# Shaping a minibinder for a PaaI family thioesterase

The starting design is a 68-residue minibinder that lays a long loop and three helices against a PaaI family thioesterase from Gemmiger formicilis.

Target: MEYYEALQKLISHDDFTKSLGFTVHEMGKDYVSLEAGVTMEHCNGYGALHGGYLMALADCAAGYAAFTDGRYYVTQSNHMSFLKNVSSGKIFINARVLKRGRLVSVVRVEIFSGEECLLCEGSFNCYCIEPGESGK

Starting design: QRRRPAGSFFGAMLPEDEERLLDEAKSPEDLEEDFENGDDGADDPEARAAFRRFLATYLRLRRRRAAR

In silico complex, binder last:
Amino acid sequence: MEYYEALQKLISHDDFTKSLGFTVHEMGKDYVSLEAGVTMEHCNGYGALHGGYLMALADCAAGYAAFTDGRYYVTQSNHMSFLKNVSSGKIFINARVLKRGRLVSVVRVEIFSGEECLLCEGSFNCYCIEPGESGK
Amino acid sequence: QRRRPAGSFFGAMLPEDEERLLDEAKSPEDLEEDFENGDDGADDPEARAAFRRFLATYLRLRRRRAAR
């Protein structure tokens, strides 16, 4: 709950993030789930979700999950696999921190359609931009 | 110490972030030590694979700065 309000203030002036059309479904220590409805603005020319849109959602979810330790992060690198796609309905973007280091936290992201249809998955290396304050 | 604009906390690394990373980690061994001594999670093969990709990027950044 505390993270949700802090996060909302941090992203309130980010038009790119707002354009992604997601809401926070669930958020807690080391974990976030975003949800979004499929709309035409985010689909490719074949009417299925644009891979870049899925990457953008994954990046947001990863950063938010990393943020739950109170530190600020930027994305240093990632790797995603695209397995399936959809053209309608609702999707969930689930991020979970796998490991927290002083400089880098690794976050796993999975995007589902409904409860069990995995669309894509991968991992993010999130770099802590002020690491000295969180440890020695 | 300068405050960072809110919008820059969730994006890709900025040039000053790259310089800070290279200053904070003098060698890939420093980064491996930080990773091994981080929070006790399960020894997750996926986390190790992701970390190797981070190291590869770090080495490229290091070579690029040295070439200047």

Residues belong to the binder unless marked as the target's. In the loop, F10 sits among target helices, while G11 and M13 form backbone hydrogen bonds with target T75. The binder's helices cover target strands and the loop around target R102.

All structures and outcomes here are computed, and none has been tested experimentally. Each trial mutates the template, the best design so far.

## Trial 1

E46 forms a salt bridge with target R108, while L31 and E36 only graze the target. Could L31F, E36R and E46L weaken the predicted interaction?

Result: Yes, they likely do, so the template stays. F31 packs against target L103, but the salt bridge disappears, perhaps outweighing that gain.

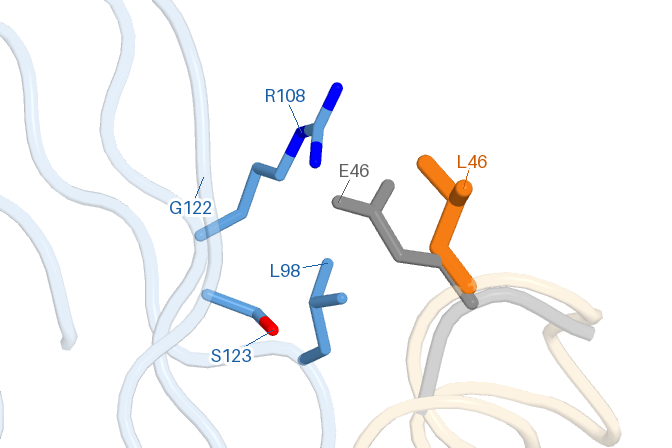
E46L near target L98 and R108, with the old side chain gray, the new one orange and target residues blue. Dashes in these pictures mark polar contacts in a single prediction; only those that persist from model to model count as bonds in the text.

## Trial 2

D40 has no stable contact, and T57 rests on target Q76. Do D40G and T57I improve predicted binding, or are they a liability?

Result: They improve it and join the template. I57 still meets target Q76, while the backbones of G38 and G41 gain hydrogen bonds to target K99 and L98. Glycine's flexibility may let this loop settle.

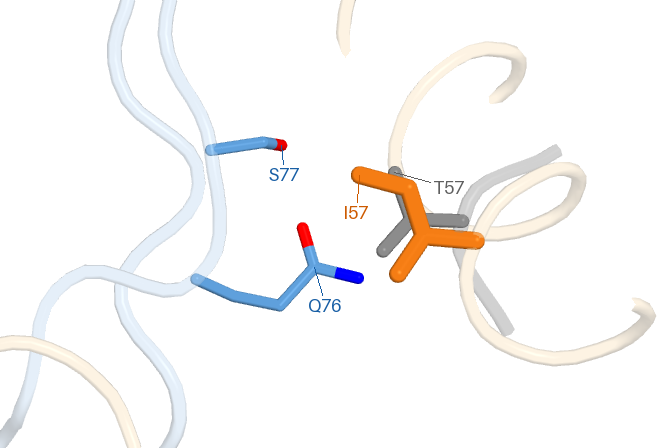
T57I beside target Q76 and S77.

## Trial 3

L21, F35 and A47 contact target Y127, K99 and L98 respectively; A25 brushes target L103. Would L21A, A25D, F35V and A47K weaken or strengthen the modelled grip?

Result: They weaken it greatly and are dropped. No reliable pose emerges; shrinking two hydrophobic side chains may contribute.

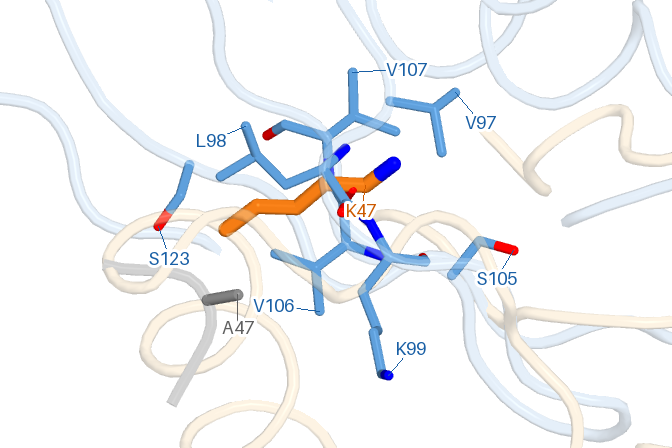
A47K, overlaid on the template's pose, near target L98, K99 and V106.

## Trial 4

G7 grazes target L10, F9 touches target Y72 and I129, E24 pairs with target R102, and D39 bonds to target R100's backbone. Do G7S, F9P, E24L and D39E reduce predicted affinity?

Result: No, it seems to increase, and all four are kept. P9 meets target L10 and Y72, and L24 meets target L103 and P131. A stiffer loop and nonpolar packing may repay the lost salt bridge.

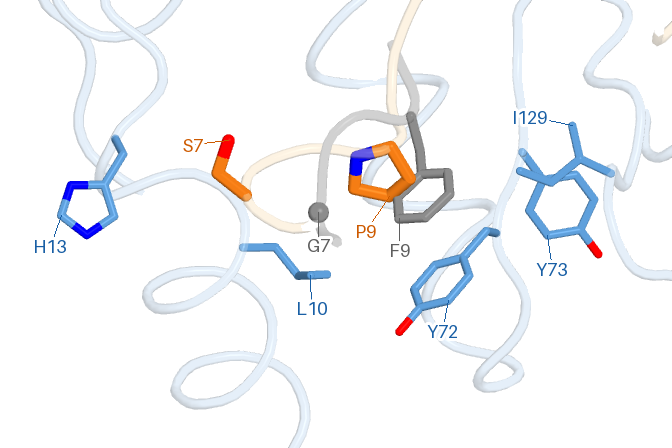
F9P and G7S near target L10 and Y72.

## Trial 5

S8 skims target L10 and D14, and L14 has no lasting contact. Could S8Q and L14T weaken the modelled interaction?

Result: Unlikely; they are predicted to strengthen it and are carried forward. Neither new residue makes firm contact, but F10 gains a backbone hydrogen bond with target Y73, suggesting a better-seated loop.

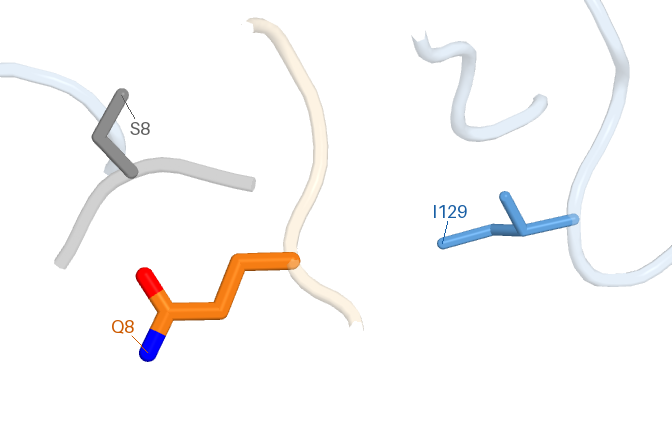
S8Q near target I129, with the old binder overlaid on the new pose.

## Trial 6

R4 brushes target I129, while L21 packs against target Y127 and hydrogen-bonds to it. Are R4A and L21Q an improvement or a liability?

Result: A large predicted liability, so the template stands. A4 loses contact, while Q21 keeps both interactions. The contacts explain little, though burying a polar amide may be costly.

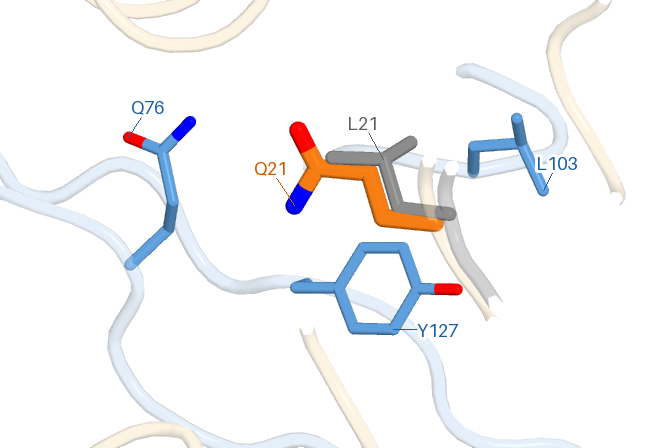
L21Q near target L103 and Y127.

## Trial 7

E18, E33 and N37 make no consistent target contact. Do E18N, E33R and N37D loosen or tighten the predicted grip?

Result: They tighten it and enter the template. The new residues also lack stable contacts, so the interface offers no clear explanation.

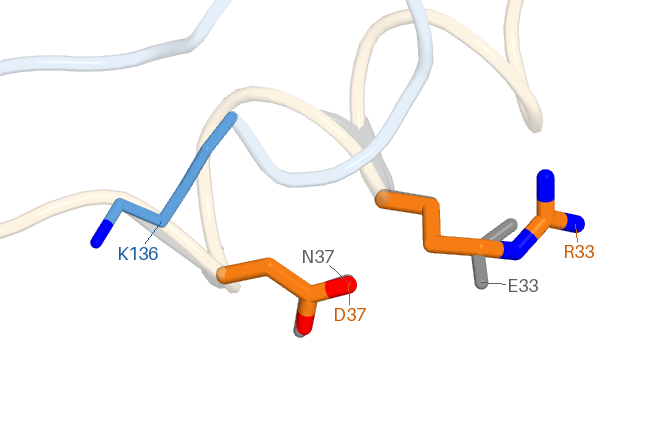
E33R and N37D with target K136.

## Trial 8

F35 lies against target K99 and V106; the G38 and E39 backbones bond to target K99 and R100. Do F35V, G38L and E39S reduce computed affinity?

Result: Yes, sharply, and they are discarded. The binder cannot be placed with confidence, possibly through lost aromatic packing or a strained loop.

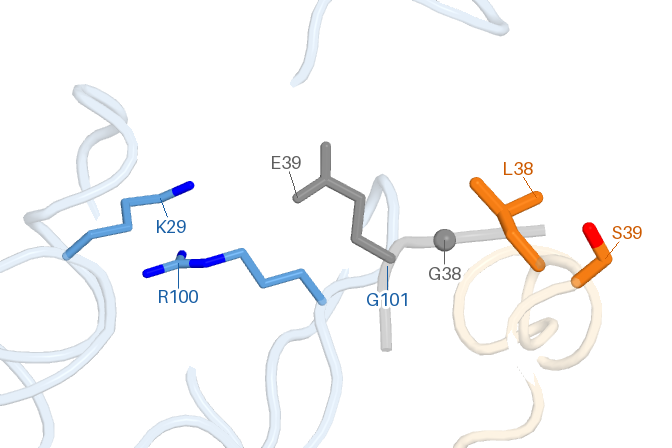
G38L and E39S, overlaid on the template's pose, near target R100 and G101.

## Trial 9

L24 touches target L103 and P131, A47 target L98, and I57 target Q76. Could L24Y, A47I and I57T weaken the predicted interaction?

Result: Unlikely; it should stay similar, and the template remains. I47 adds target K99. T57 gains a hydrogen bond to target Q76 as F54 loses one, so the changes may cancel.

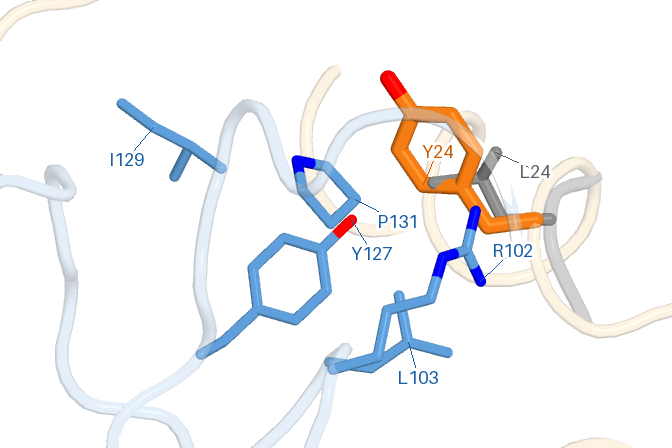
L24Y beside target L103 and P131.

## Trial 10

R20 grazes target Y127, which L21 contacts fully; L24 meets target L103, and F35 target K99 and V106. Do R20M, L21I, L24M and F35I help or harm predicted binding?

Result: They harm it severely and are rejected. No dependable pose appears. Isoleucine branches near the backbone and may fit poorly despite being hydrophobic.

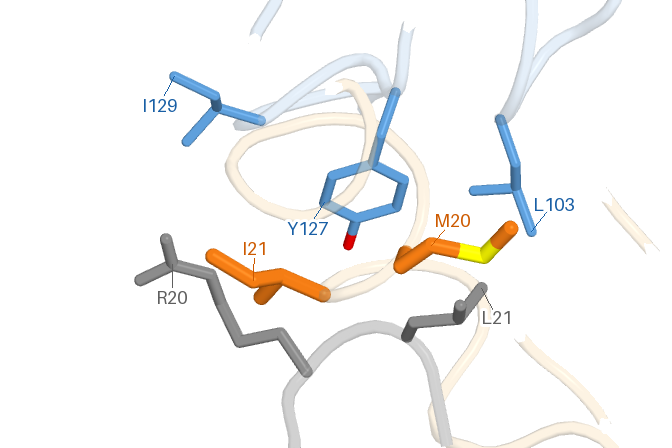
L21I and R20M, overlaid on the template's pose, near target L103 and Y127.

## Trial 11

A47 touches target L98, and A50 target V106 and N125. Would A47V and A50R weaken or strengthen the modelled grip?

Result: Neither; it is essentially unchanged, and the template stays. R50 adds contacts, including a hydrogen bond to target S77, but losses at L31, R53 and F54 may offset them.

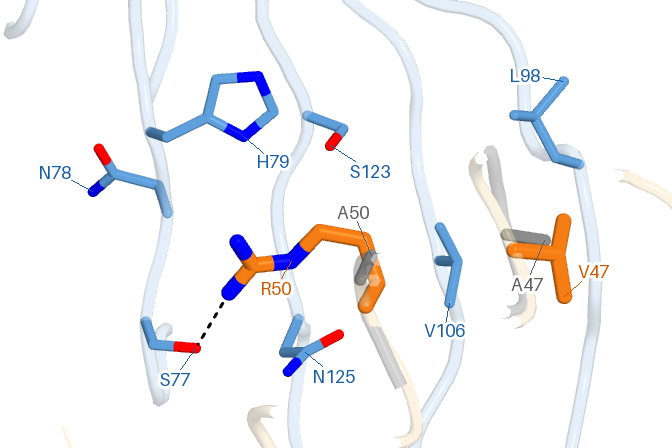
A50R and A47V near target S77, L98 and N125.

## Trial 12

S7 and R20 skim the target, E46 pairs with target R108, and F54 covers target Q76, V104 and N125. Do S7T, R20Y, E46Q and F54L lower predicted affinity?

Result: Yes, steeply, so none is kept. Q46 replaces the salt bridge with a hydrogen bond, and L54 misses target N125. Both charge and bulk may matter.

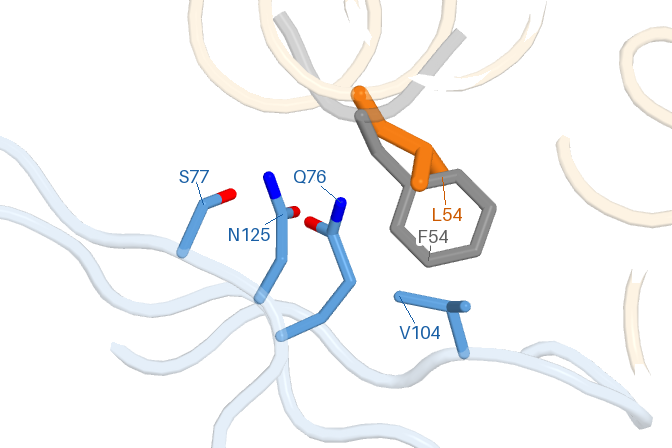
F54L near target Q76, V104 and N125.

## Trial 13

P9 touches target L10 and Y72, and F10 nestles among target L7, L10, I11, G63, Y64 and F67. D34 pairs with target R102, and I57 meets target Q76. Could P9W, F10L, D34E and I57Y weaken the computed interaction?

Result: Yes, they likely do, and the template holds. Leucine at position 10 packs against only target G63 and Y64, suggesting an underfilled pocket.

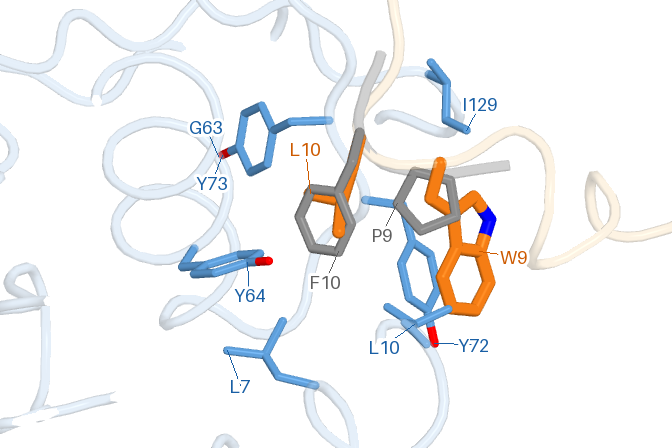
F10L and P9W near target L7, Y64 and Y72.

## Trial 14

P9 borders F10's pocket, M13 touches target V74, Q76 and Y127, and E39 bonds to target R100's backbone. Do P9Y, F10W, M13A and E39M improve predicted binding, or are they a liability?

Result: They are a predicted liability and are set aside. Y9, W10 and A13 lose target L10, I11 and Q76 respectively, which may loosen the loop.

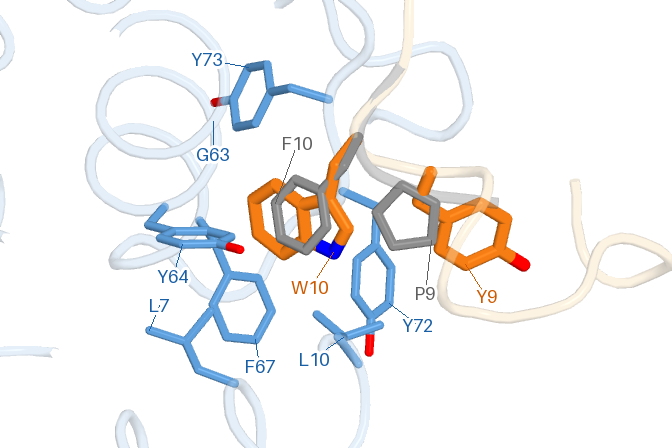
F10W and P9Y near target L10, F67 and Y72.

## Trial 15

P9 rests on target L10 and Y72, and G38's backbone bonds to target K99. Do P9R and G38Q weaken or strengthen the expected grip?

Result: They weaken it, leaving the template unchanged. R9 shifts to target I129 and Q38 to target R100. Backbone hydrogen bonds at positions 10 and 38 vanish, suggesting altered loop shapes.

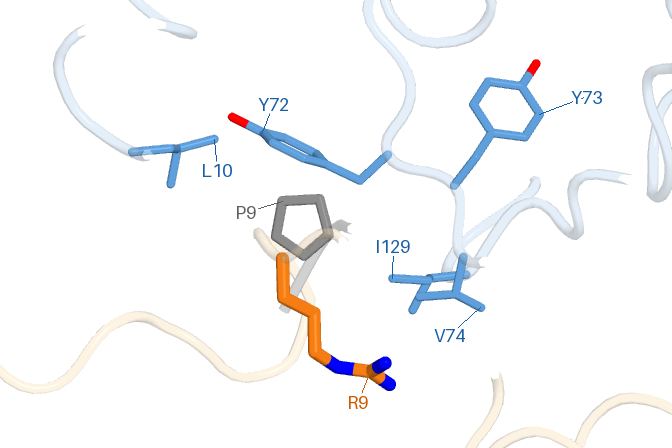
P9R near target L10, Y72 and I129.

## Trial 16

F10 occupies its pocket, A12 brushes target V74 and T75, E39 bonds to target R100, and F54 covers target Q76. Do F10W, A12E, E39Y and F54Q reduce modelled affinity?

Result: Yes, drastically, and they are dropped. The pose is too uncertain to read, though changing both phenylalanines plausibly disrupts packing.

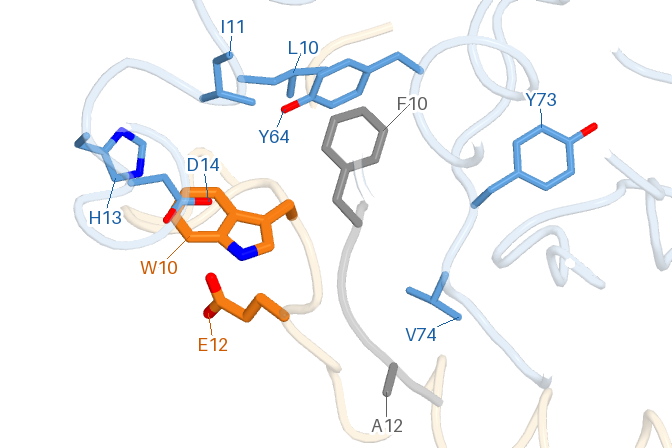
F10W and A12E, overlaid on the template's pose, near target Y64 and V74.

## Trial 17

D17 and L21 touch target Y127, D34 pairs with target R102, and A47 meets target L98. Could D17N, L21P, D34E and A47M weaken the predicted interaction?

Result: Yes, likely by a lot, so the template stands. No trustworthy pose remains; proline may distort the first helix.

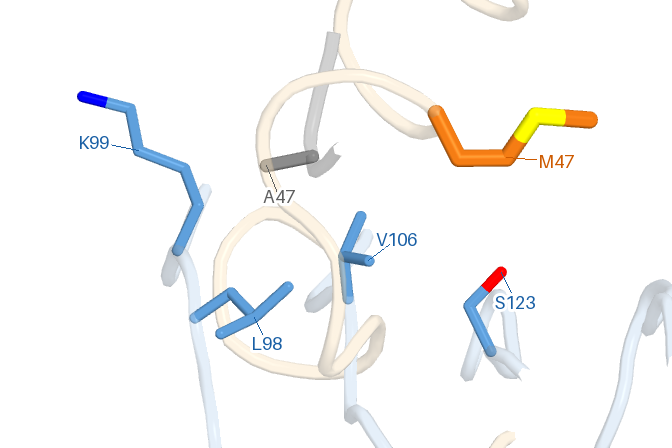
A47M, overlaid on the template's pose, near target L98 and V106.

## Trial 18

E39 bonds to target R100's backbone, and A47 sits against target L98. Do E39L and A47K help or hinder computed binding?

Result: They hinder it greatly and are discarded. L39 loses the bond, and K47 only grazes target L98 and K99. Removing an acid and adding a base probably suits this positively charged patch poorly.

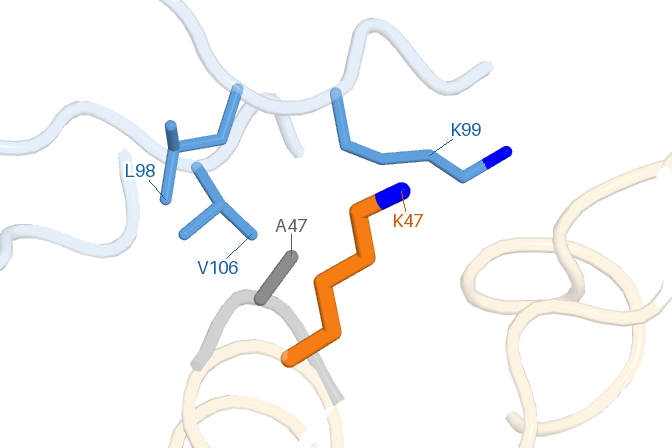
A47K near target L98, K99 and V106.

## Trial 19

A12 and A25 skim the target, L21 contacts target Y127, and E46 pairs with target R108. Would A12E, L21Y, A25L and E46N loosen or tighten the predicted grip?

Result: They loosen it markedly and are not kept. Y21 and L25 add packing, but E12 approaches the like-charged target D59 and N46 loses the salt bridge, possibly costing more.

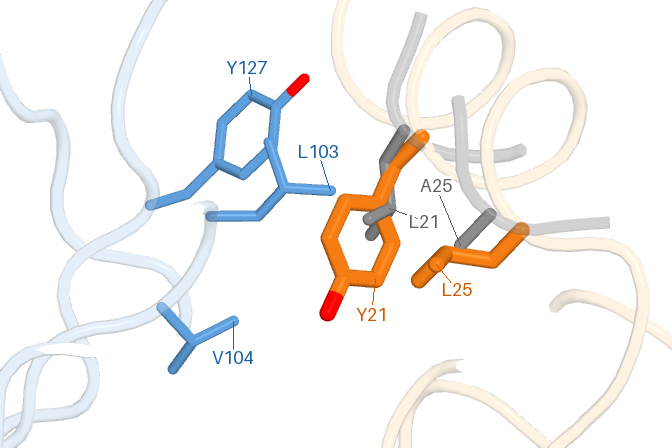
L21Y and A25L near target L103, V104 and Y127.

## The best design

The template from trial 7 is the overall best, predicted to bind far better than the start and with a confidently modelled interface. It carries G7S, S8Q, F9P, L14T, E18N, E24L, E33R, N37D, D39E, D40G and T57I.

Final design: QRRRPASQPFGAMTPEDNERLLDLAKSPEDLERDFEDGEGGADDPEARAAFRRFLAIYLRLRRRRAAR

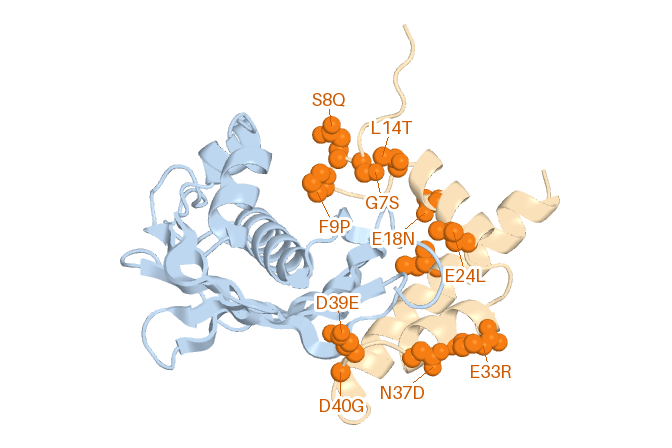
The final complex, with the target pale blue, the binder pale orange and mutated side chains as orange spheres.

## What this target wants

Because mutations always come in groups, single-position preferences are inferences. The predictions favor closely fitting hydrophobic side chains: F10 in the target's helical pocket, M13 and L21 on target Y127, F35 on target K99 and V106, and F54 on target Q76, V104 and N125. They also favor acids near the target's basic residues, with D34 at target R102, E39 by target R100 and E46 at target R108. P9, G38 and G40 appear to shape the loops for backbone hydrogen bonding.

Positions 24, 50 and 57 seem more tolerant, and 47 accepts alanine, valine or isoleucine. The predictions argue against lysine at 47, glutamate at 12, replacing L21, resizing F10, shrinking F35 or F54, and removing the charge at 39 or 46.